A site that mixes exposed nonpolar side chains and open backbone groups with lysines and arginines poses a chemical problem: a binder has to cover the greasy surface without leaving buried polar groups unpaired. Here that site belonged to an ASCH domain-containing protein from Planctomycetota, and the binder was a helical miniprotein of 74 residues.

Target sequence, possibly a single domain: MLLMKKAFFEAIRSGRKTVTLRCWRHQRVAPGQVHTVPGLGKVRIESVEAVRLSSVTDADAAADGFRSVAELRKALKKMYPSLRRAGGRGQVYAVRFTFLDKTAPKAKSRRPKSP

Starting binder: DDQREFYREQYRNMLESVRREAEREIRRRGVRSPREAQRIYRRTYRRYLRALLDAMAAELPGASSSEKLRILFQ

Modelled complex:
Amino acid sequence: MLLMKKAFFEAIRSGRKTVTLRCWRHQRVAPGQVHTVPGLGKVRIESVEAVRLSSVTDADAAADGFRSVAELRKALKKMYPSLRRAGGRGQVYAVRFTFLDKTAPKAKSRRPKSP
Amino acid sequence: DDQREFYREQYRNMLESVRREAEREIRRRGVRSPREAQRIYRRTYRRYLRALLDAMAAELPGASSSEKLRILFQ
Repeated sequence: MLLMKKAFFEAIRSGRKTVTLRCWRHQRVAPGQVHTVPGLGKVRIESVEAVRLSSVTDADAAADGFRSVAELRKALKKMYPSLRRAGGRGQVYAVRFTFLDKTAPKAKSRRPKSP
Repeated sequence: DDQREFYREQYRNMLESVRREAEREIRRRGVRSPREAQRIYRRTYRRYLRALLDAMAAELPGASSSEKLRILFQ
């Protein structure tokens, strides 16, 4: 089970969010596993990498659904007090995933266009 | 408070997943008995709640079981 803010659900469905950073004592998921995101659906874990918070890039932050690494670090430190104490030396797991409900985009209108 | 709101949102999201999965299982098995349908809902809820509490333990390593329940229900 992977817990996600509802605010990220559209980004996950569209494939814009493919990464989540977690401050776990131990790795809790592994590549190839399928996990439920409550309220959304299922994801497949593609990779798990233990990284220092200081090594996270703006590209990683964008893949996690943030505008910058500064905003991502602020959010993580707010969620995880241990990262607040450790600062940039704090360790997180970068979890990369694929959303498995890859259907066509939901129809926005009930009036299909004729070719 | 942001953390409390996050886990209260996760509990609501969990209930939606429980409803969807239990209803899918009821349809798949062809259950018509309200008593059996209720058993499916209850079993699904317990499984999801245990998984939610386990996920919270990974995110909140210092929180007791009673503290986690307070966050979800208060």

Every structure, and every gain, loss or tie described here, was estimated by computation rather than measured. Initially, binder helix 1 ran past target L3 to K6, P38, G39, K78 and M79, while helix 2 met target M1, L3, R22, W24, R28 and Y80. Each step applied several swaps together to the running best binder.

The first step, F6W, R20H and E59S, ranked worse than the starting design. On helix 2, binder E59 had formed a salt bridge with target R22 and hydrogen bonds with W24 and Y80; the short serine only rested against target M79. On helix 1, W6 kept the phenylalanine's partners and H20 made no lasting contact. The binder shifted, and its E9 and Q10 lost their hydrogen bonds to the target backbone, which may have contributed.

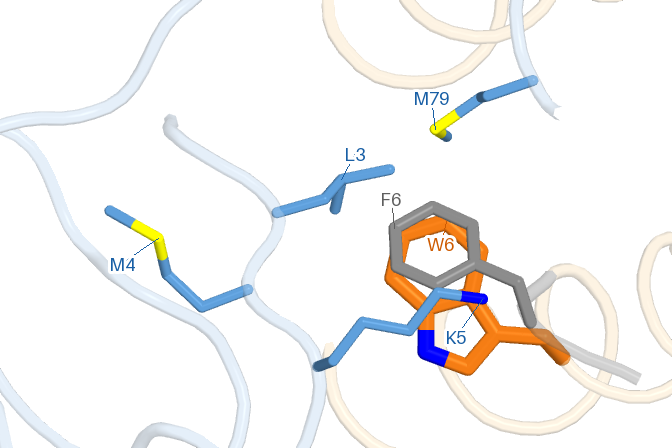
F6W beside target L3, K5 and M79, with the old side chain gray, the new one orange and target residues blue. The close-ups each come from a single predicted structure, whose polar contacts are dashed; the text follows the consensus of the predictions, so the two can differ.

N13G with Y48L left the ranking about level. Glycine gave up the asparagine's packing against target F9, P38 and G39 but kept the main-chain hydrogen bond to G39, suggesting that the side chain was dispensable. On helix 2, leucine covered target M1 as tyrosine had. Neither swap was retained.

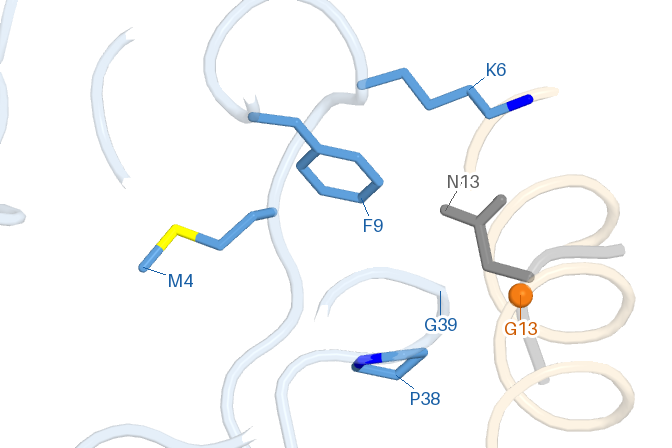
N13G near target F9, P38 and G39.

The predicted effect of R20P and L52F was negative. The larger F52 reached target M1 as well as L3, but binder N13 lost its hydrogen bond to target G39 and its contact with F9. Proline lacks the amide hydrogen that a helix uses, so P20 may have disturbed this stretch of helix 1.

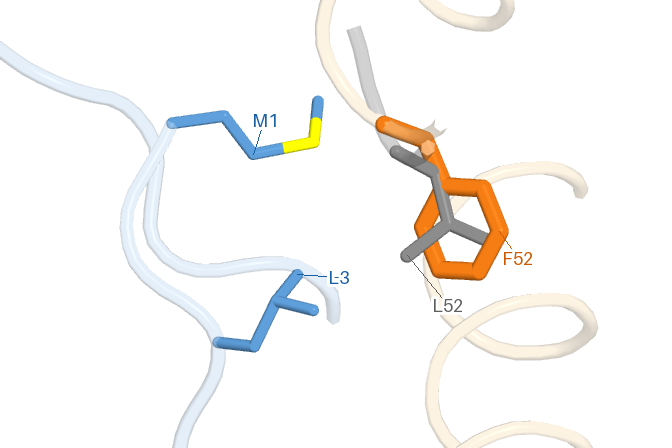
L52F with target M1 and L3.

Q3I, N13L and A37I together were neutral and were not kept. Isoleucine could not reproduce the hydrogen bond from binder Q3 to the backbone of target M79. L13 preserved the asparagine's contacts, including the bond to target G39, and also touched K6. Binder position 37 lay outside the interface.

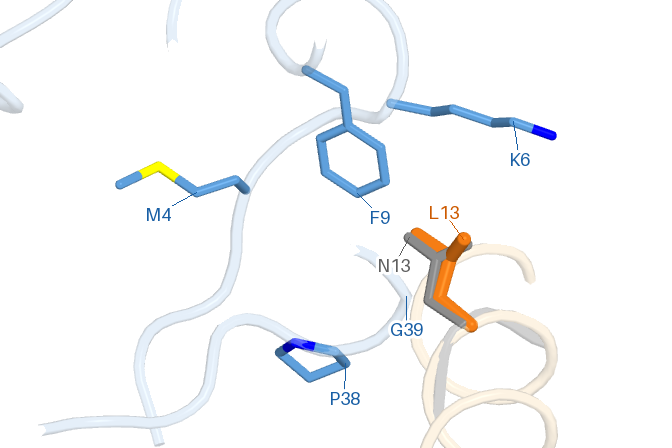
N13L among target K6, F9, P38 and G39.

With L52E and A58D, the design ranked far worse. D58 gained a salt bridge to target R28, while E52 placed a carboxylate against target L3, where leucine had offered a nonpolar match. The cost of stripping water from that charge plausibly outweighed the new ion pair, although either swap could have been harmful.

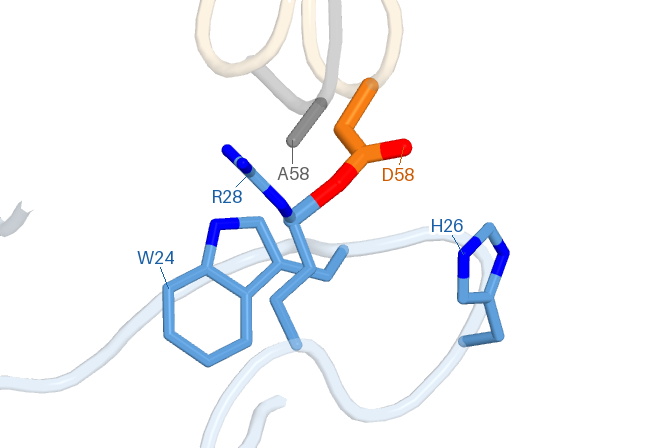
A58D alongside target W24, H26 and R28.

Combining E9Q, N13I and E59Q had a strongly negative predicted effect. Q9 still bonded to the backbone of target K6, but I13 touched only P38 and lost the bond to G39. Since leucine had preserved that bond, branching close to the backbone may have been the difficulty. Q59 stayed against target Y80 without the glutamate's salt bridge or hydrogen bonds.

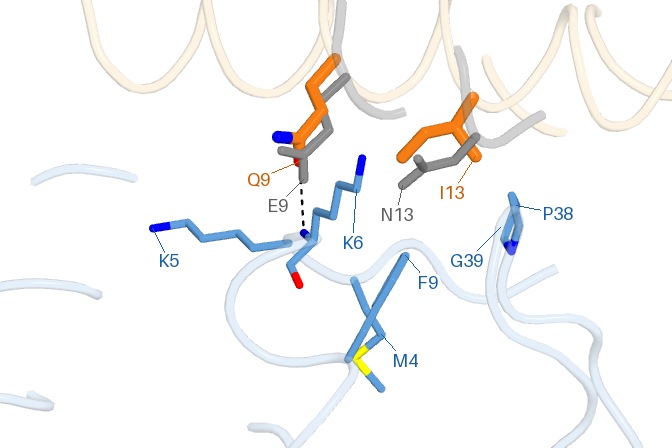
N13I and E9Q with target K6, F9, P38 and G39.

Q3W, Y7I and E59M made little difference, so the starting design remained the running best. W3 bonded to and lay against target M79, whereas I7 withdrew from L3 and M79. M59 exchanged the glutamate's polar network for nonpolar contact with target L3, and binder D54 paired with target R28. That network thus appeared replaceable, perhaps because the new contacts compensated.

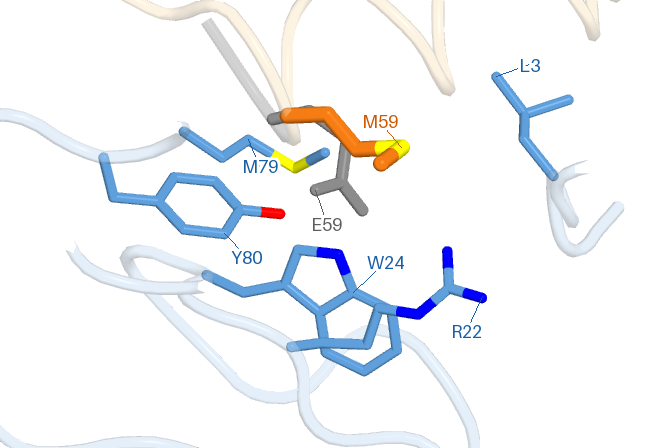
E59M amid target L3, R22, W24 and Y80.

The step comprising Y48Q, A51M and A58S ranked far worse. Q48 scarcely reached target M1, which the tyrosine had covered, while M51 maintained contact there and S58 added a hydrogen bond to target R28. Poorer nonpolar cover or crowding around M1 could have been responsible, but the swaps were not separated.

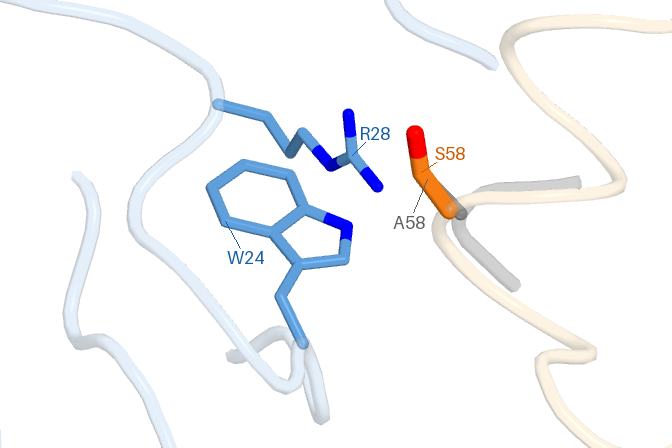
A58S next to target W24 and R28.

Q10N and R20W ranked better, and both entered the running best. The shorter N10 amide still touched target L3 and bonded to the backbone of M4, and binder F6 gained contact with M4. W20, replacing an arginine that had grazed target G39 and L40, had no persistent partner in this model. A snugger fit around M4 was one possible explanation.

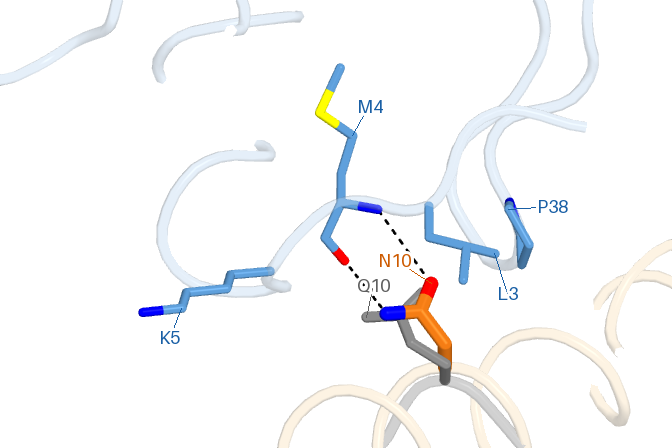
Q10N beside target L3, M4, K5 and P38.

No appreciable change followed S17T and Y48L, and the pair was set aside. Threonine conserved the hydroxyl group and the hydrogen bond to the backbone of target G39, and leucine again lay against M1. A new salt bridge between binder E21 and target K42 brought no evident benefit.

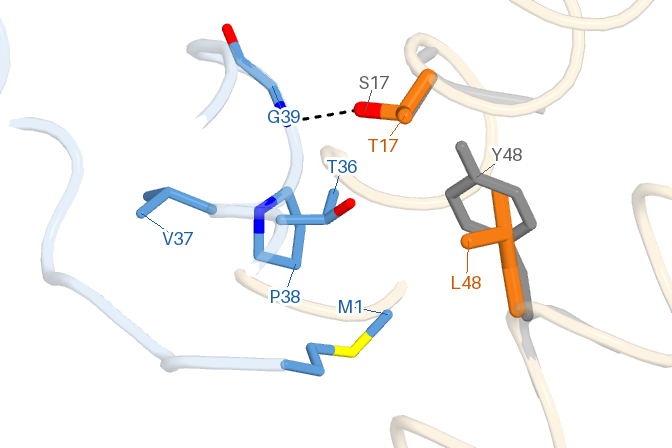
S17T and Y48L with target M1, T36 and G39.

For D2P, N13G and A58G the predicted effect was positive, and all were carried forward. P2 surrendered a salt bridge to target K78, G13 kept only its main-chain bond to G39, and G58 largely released W24 and R28. Binder A55 gained contact with target M1. Smaller residues may have let the helices settle more comfortably, but the contacts, mostly losses, did not account for the improvement.

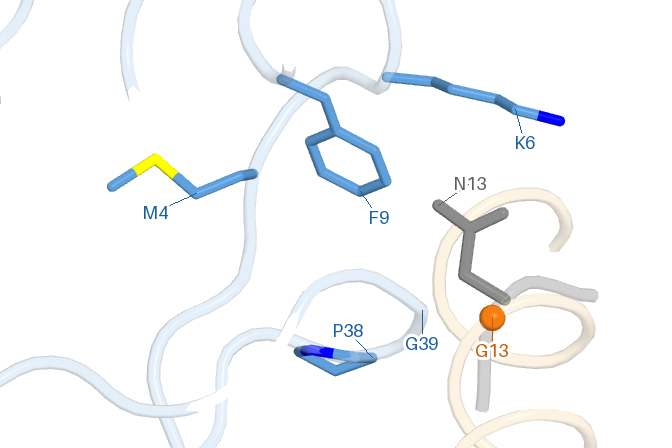
N13G with target M4, K6, F9, P38 and G39.

Y48L paired with A57S ranked far worse. L48 now only brushed target M1, and S57 lost the alanine's marginal contact with R28. The binder moved, taking its F6 and Y7 off target L3, although its Y11 arrived there. Because Y48L had appeared in neutral steps earlier, the cause may have been serine's weaker helix preference or the changed background.

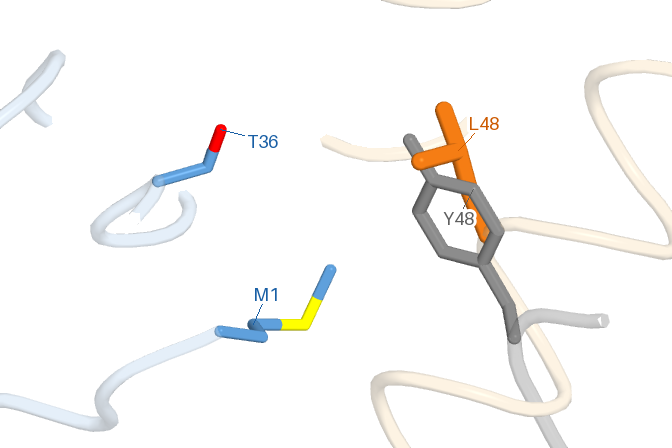
Y48L near target M1 and T36.

A worse ranking followed N10I and G58D. Isoleucine lay against target L3 and P38 but had no amide with which to bond to the backbone of M4, and binder F6 and Y7 lost contact with target M4 and L3, respectively. D58 again formed a salt bridge with target R28, apparently too little to offset these losses.

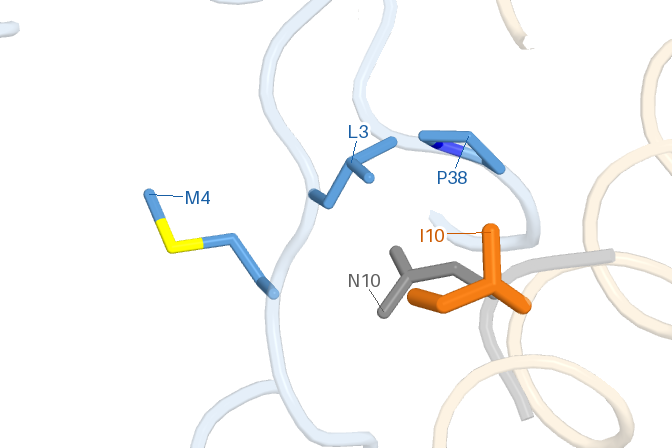
N10I among target L3, M4 and P38.

The predicted effect of Y7R with A55I was strongly negative. Arginine abandoned the aromatic ring's contact with target L3, and I55 touched L3 but no longer M1. The binder was displaced, and hydrogen bonds to target M4, W24 and R28 disappeared. A bulky, branched residue may have wedged the surfaces apart where alanine had fitted, and a charge was probably ill suited beside L3.

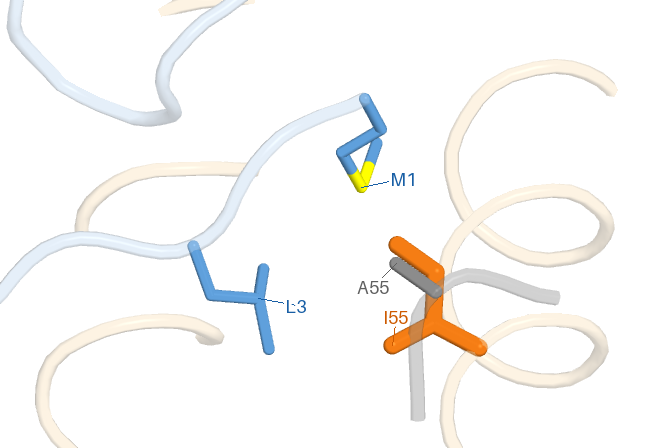
A55I beside target M1 and L3.

Y7F and S17T ranked better and became part of the running best. F7 kept the contact with target L3, T17 kept the bond to G39, and binder Q3 regained packing against target M79. As S17T had been part of a neutral step, removing the tyrosine hydroxyl near a nonpolar patch was a plausible, though unisolated, source of the gain.

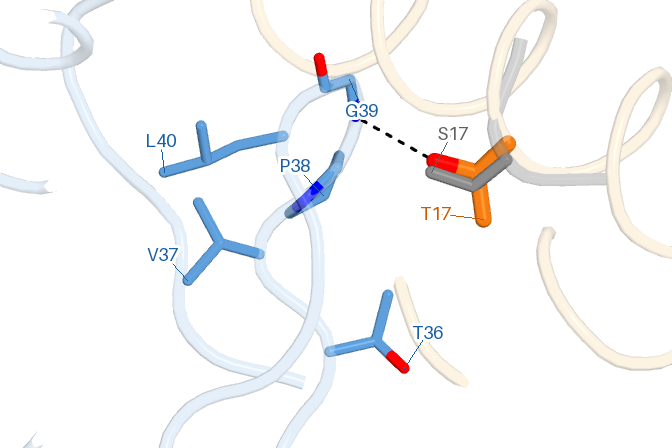
S17T along target T36 to L40.

G13W together with T17V ranked worse. Tryptophan spread over target K6, F9, P38 and G39, and valine, lacking threonine's hydroxyl, met T36, but neither position bonded to G39 any longer. The binder repositioned, and its Q3 and F6 left target M79. Added bulk seemed a poor substitute for the hydrogen bonds.

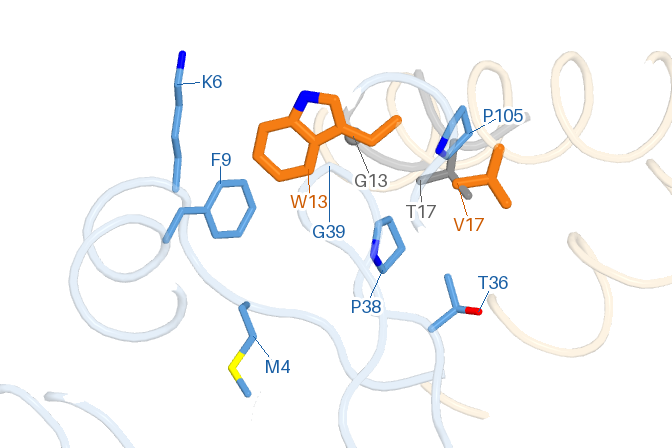
G13W and T17V with target K6, F9, T36, P38 and G39.

The best design overall carried D2P, Y7F, Q10N, N13G, S17T, R20W and A58G. It ranked far better than the start, and its interface was predicted with confidence.

Final binder: DPQREFFRENYRGMLETVRWEAEREIRRRGVRSPREAQRIYRRTYRRYLRALLDAMAGELPGASSSEKLRILFQ

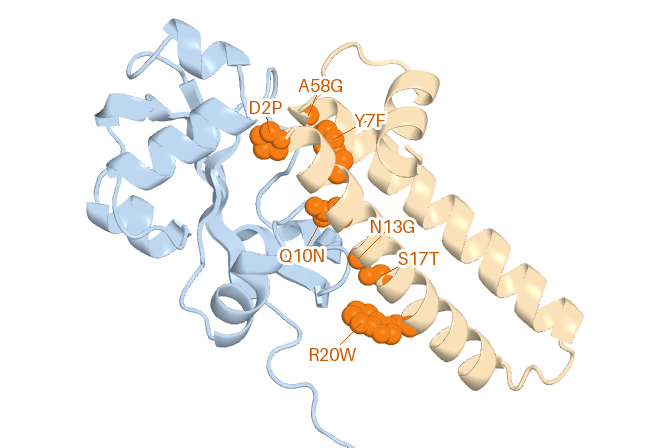
The whole final complex, with the target pale blue, the binder pale orange and side chains that differ from the start as orange spheres.

Taken together, the predictions favored nonpolar cover over target M1 and L3, supplied by binder F6, F7 and L52 and the small A51 and A55. Around it they favored hydrogen bonds to the target backbone: a short amide at binder position 10 for M4, and glycine at 13 with a hydroxyl at 17 for G39. Every step that lost a bond to M4 or G39 ranked worse. In the final model, binder Q3 and E9 also bonded to the backbone of target M79 and K6, W20 lay on target G39 and L40, Y48 met target T36, and E59 bonded to target W24 and Y80, although methionine had been tolerated in its place.

With the caveat that swaps were always tested in groups, the predictions disfavored charge at binder positions 7 and 52, isoleucine at 10, 13 or 55, tryptophan at 13, and proline at 20. Polar side chains at 58 engaged target R28 but appeared only in designs that ranked worse, so preserving the nonpolar fit and backbone pairing seemed more valuable than adding salt bridges.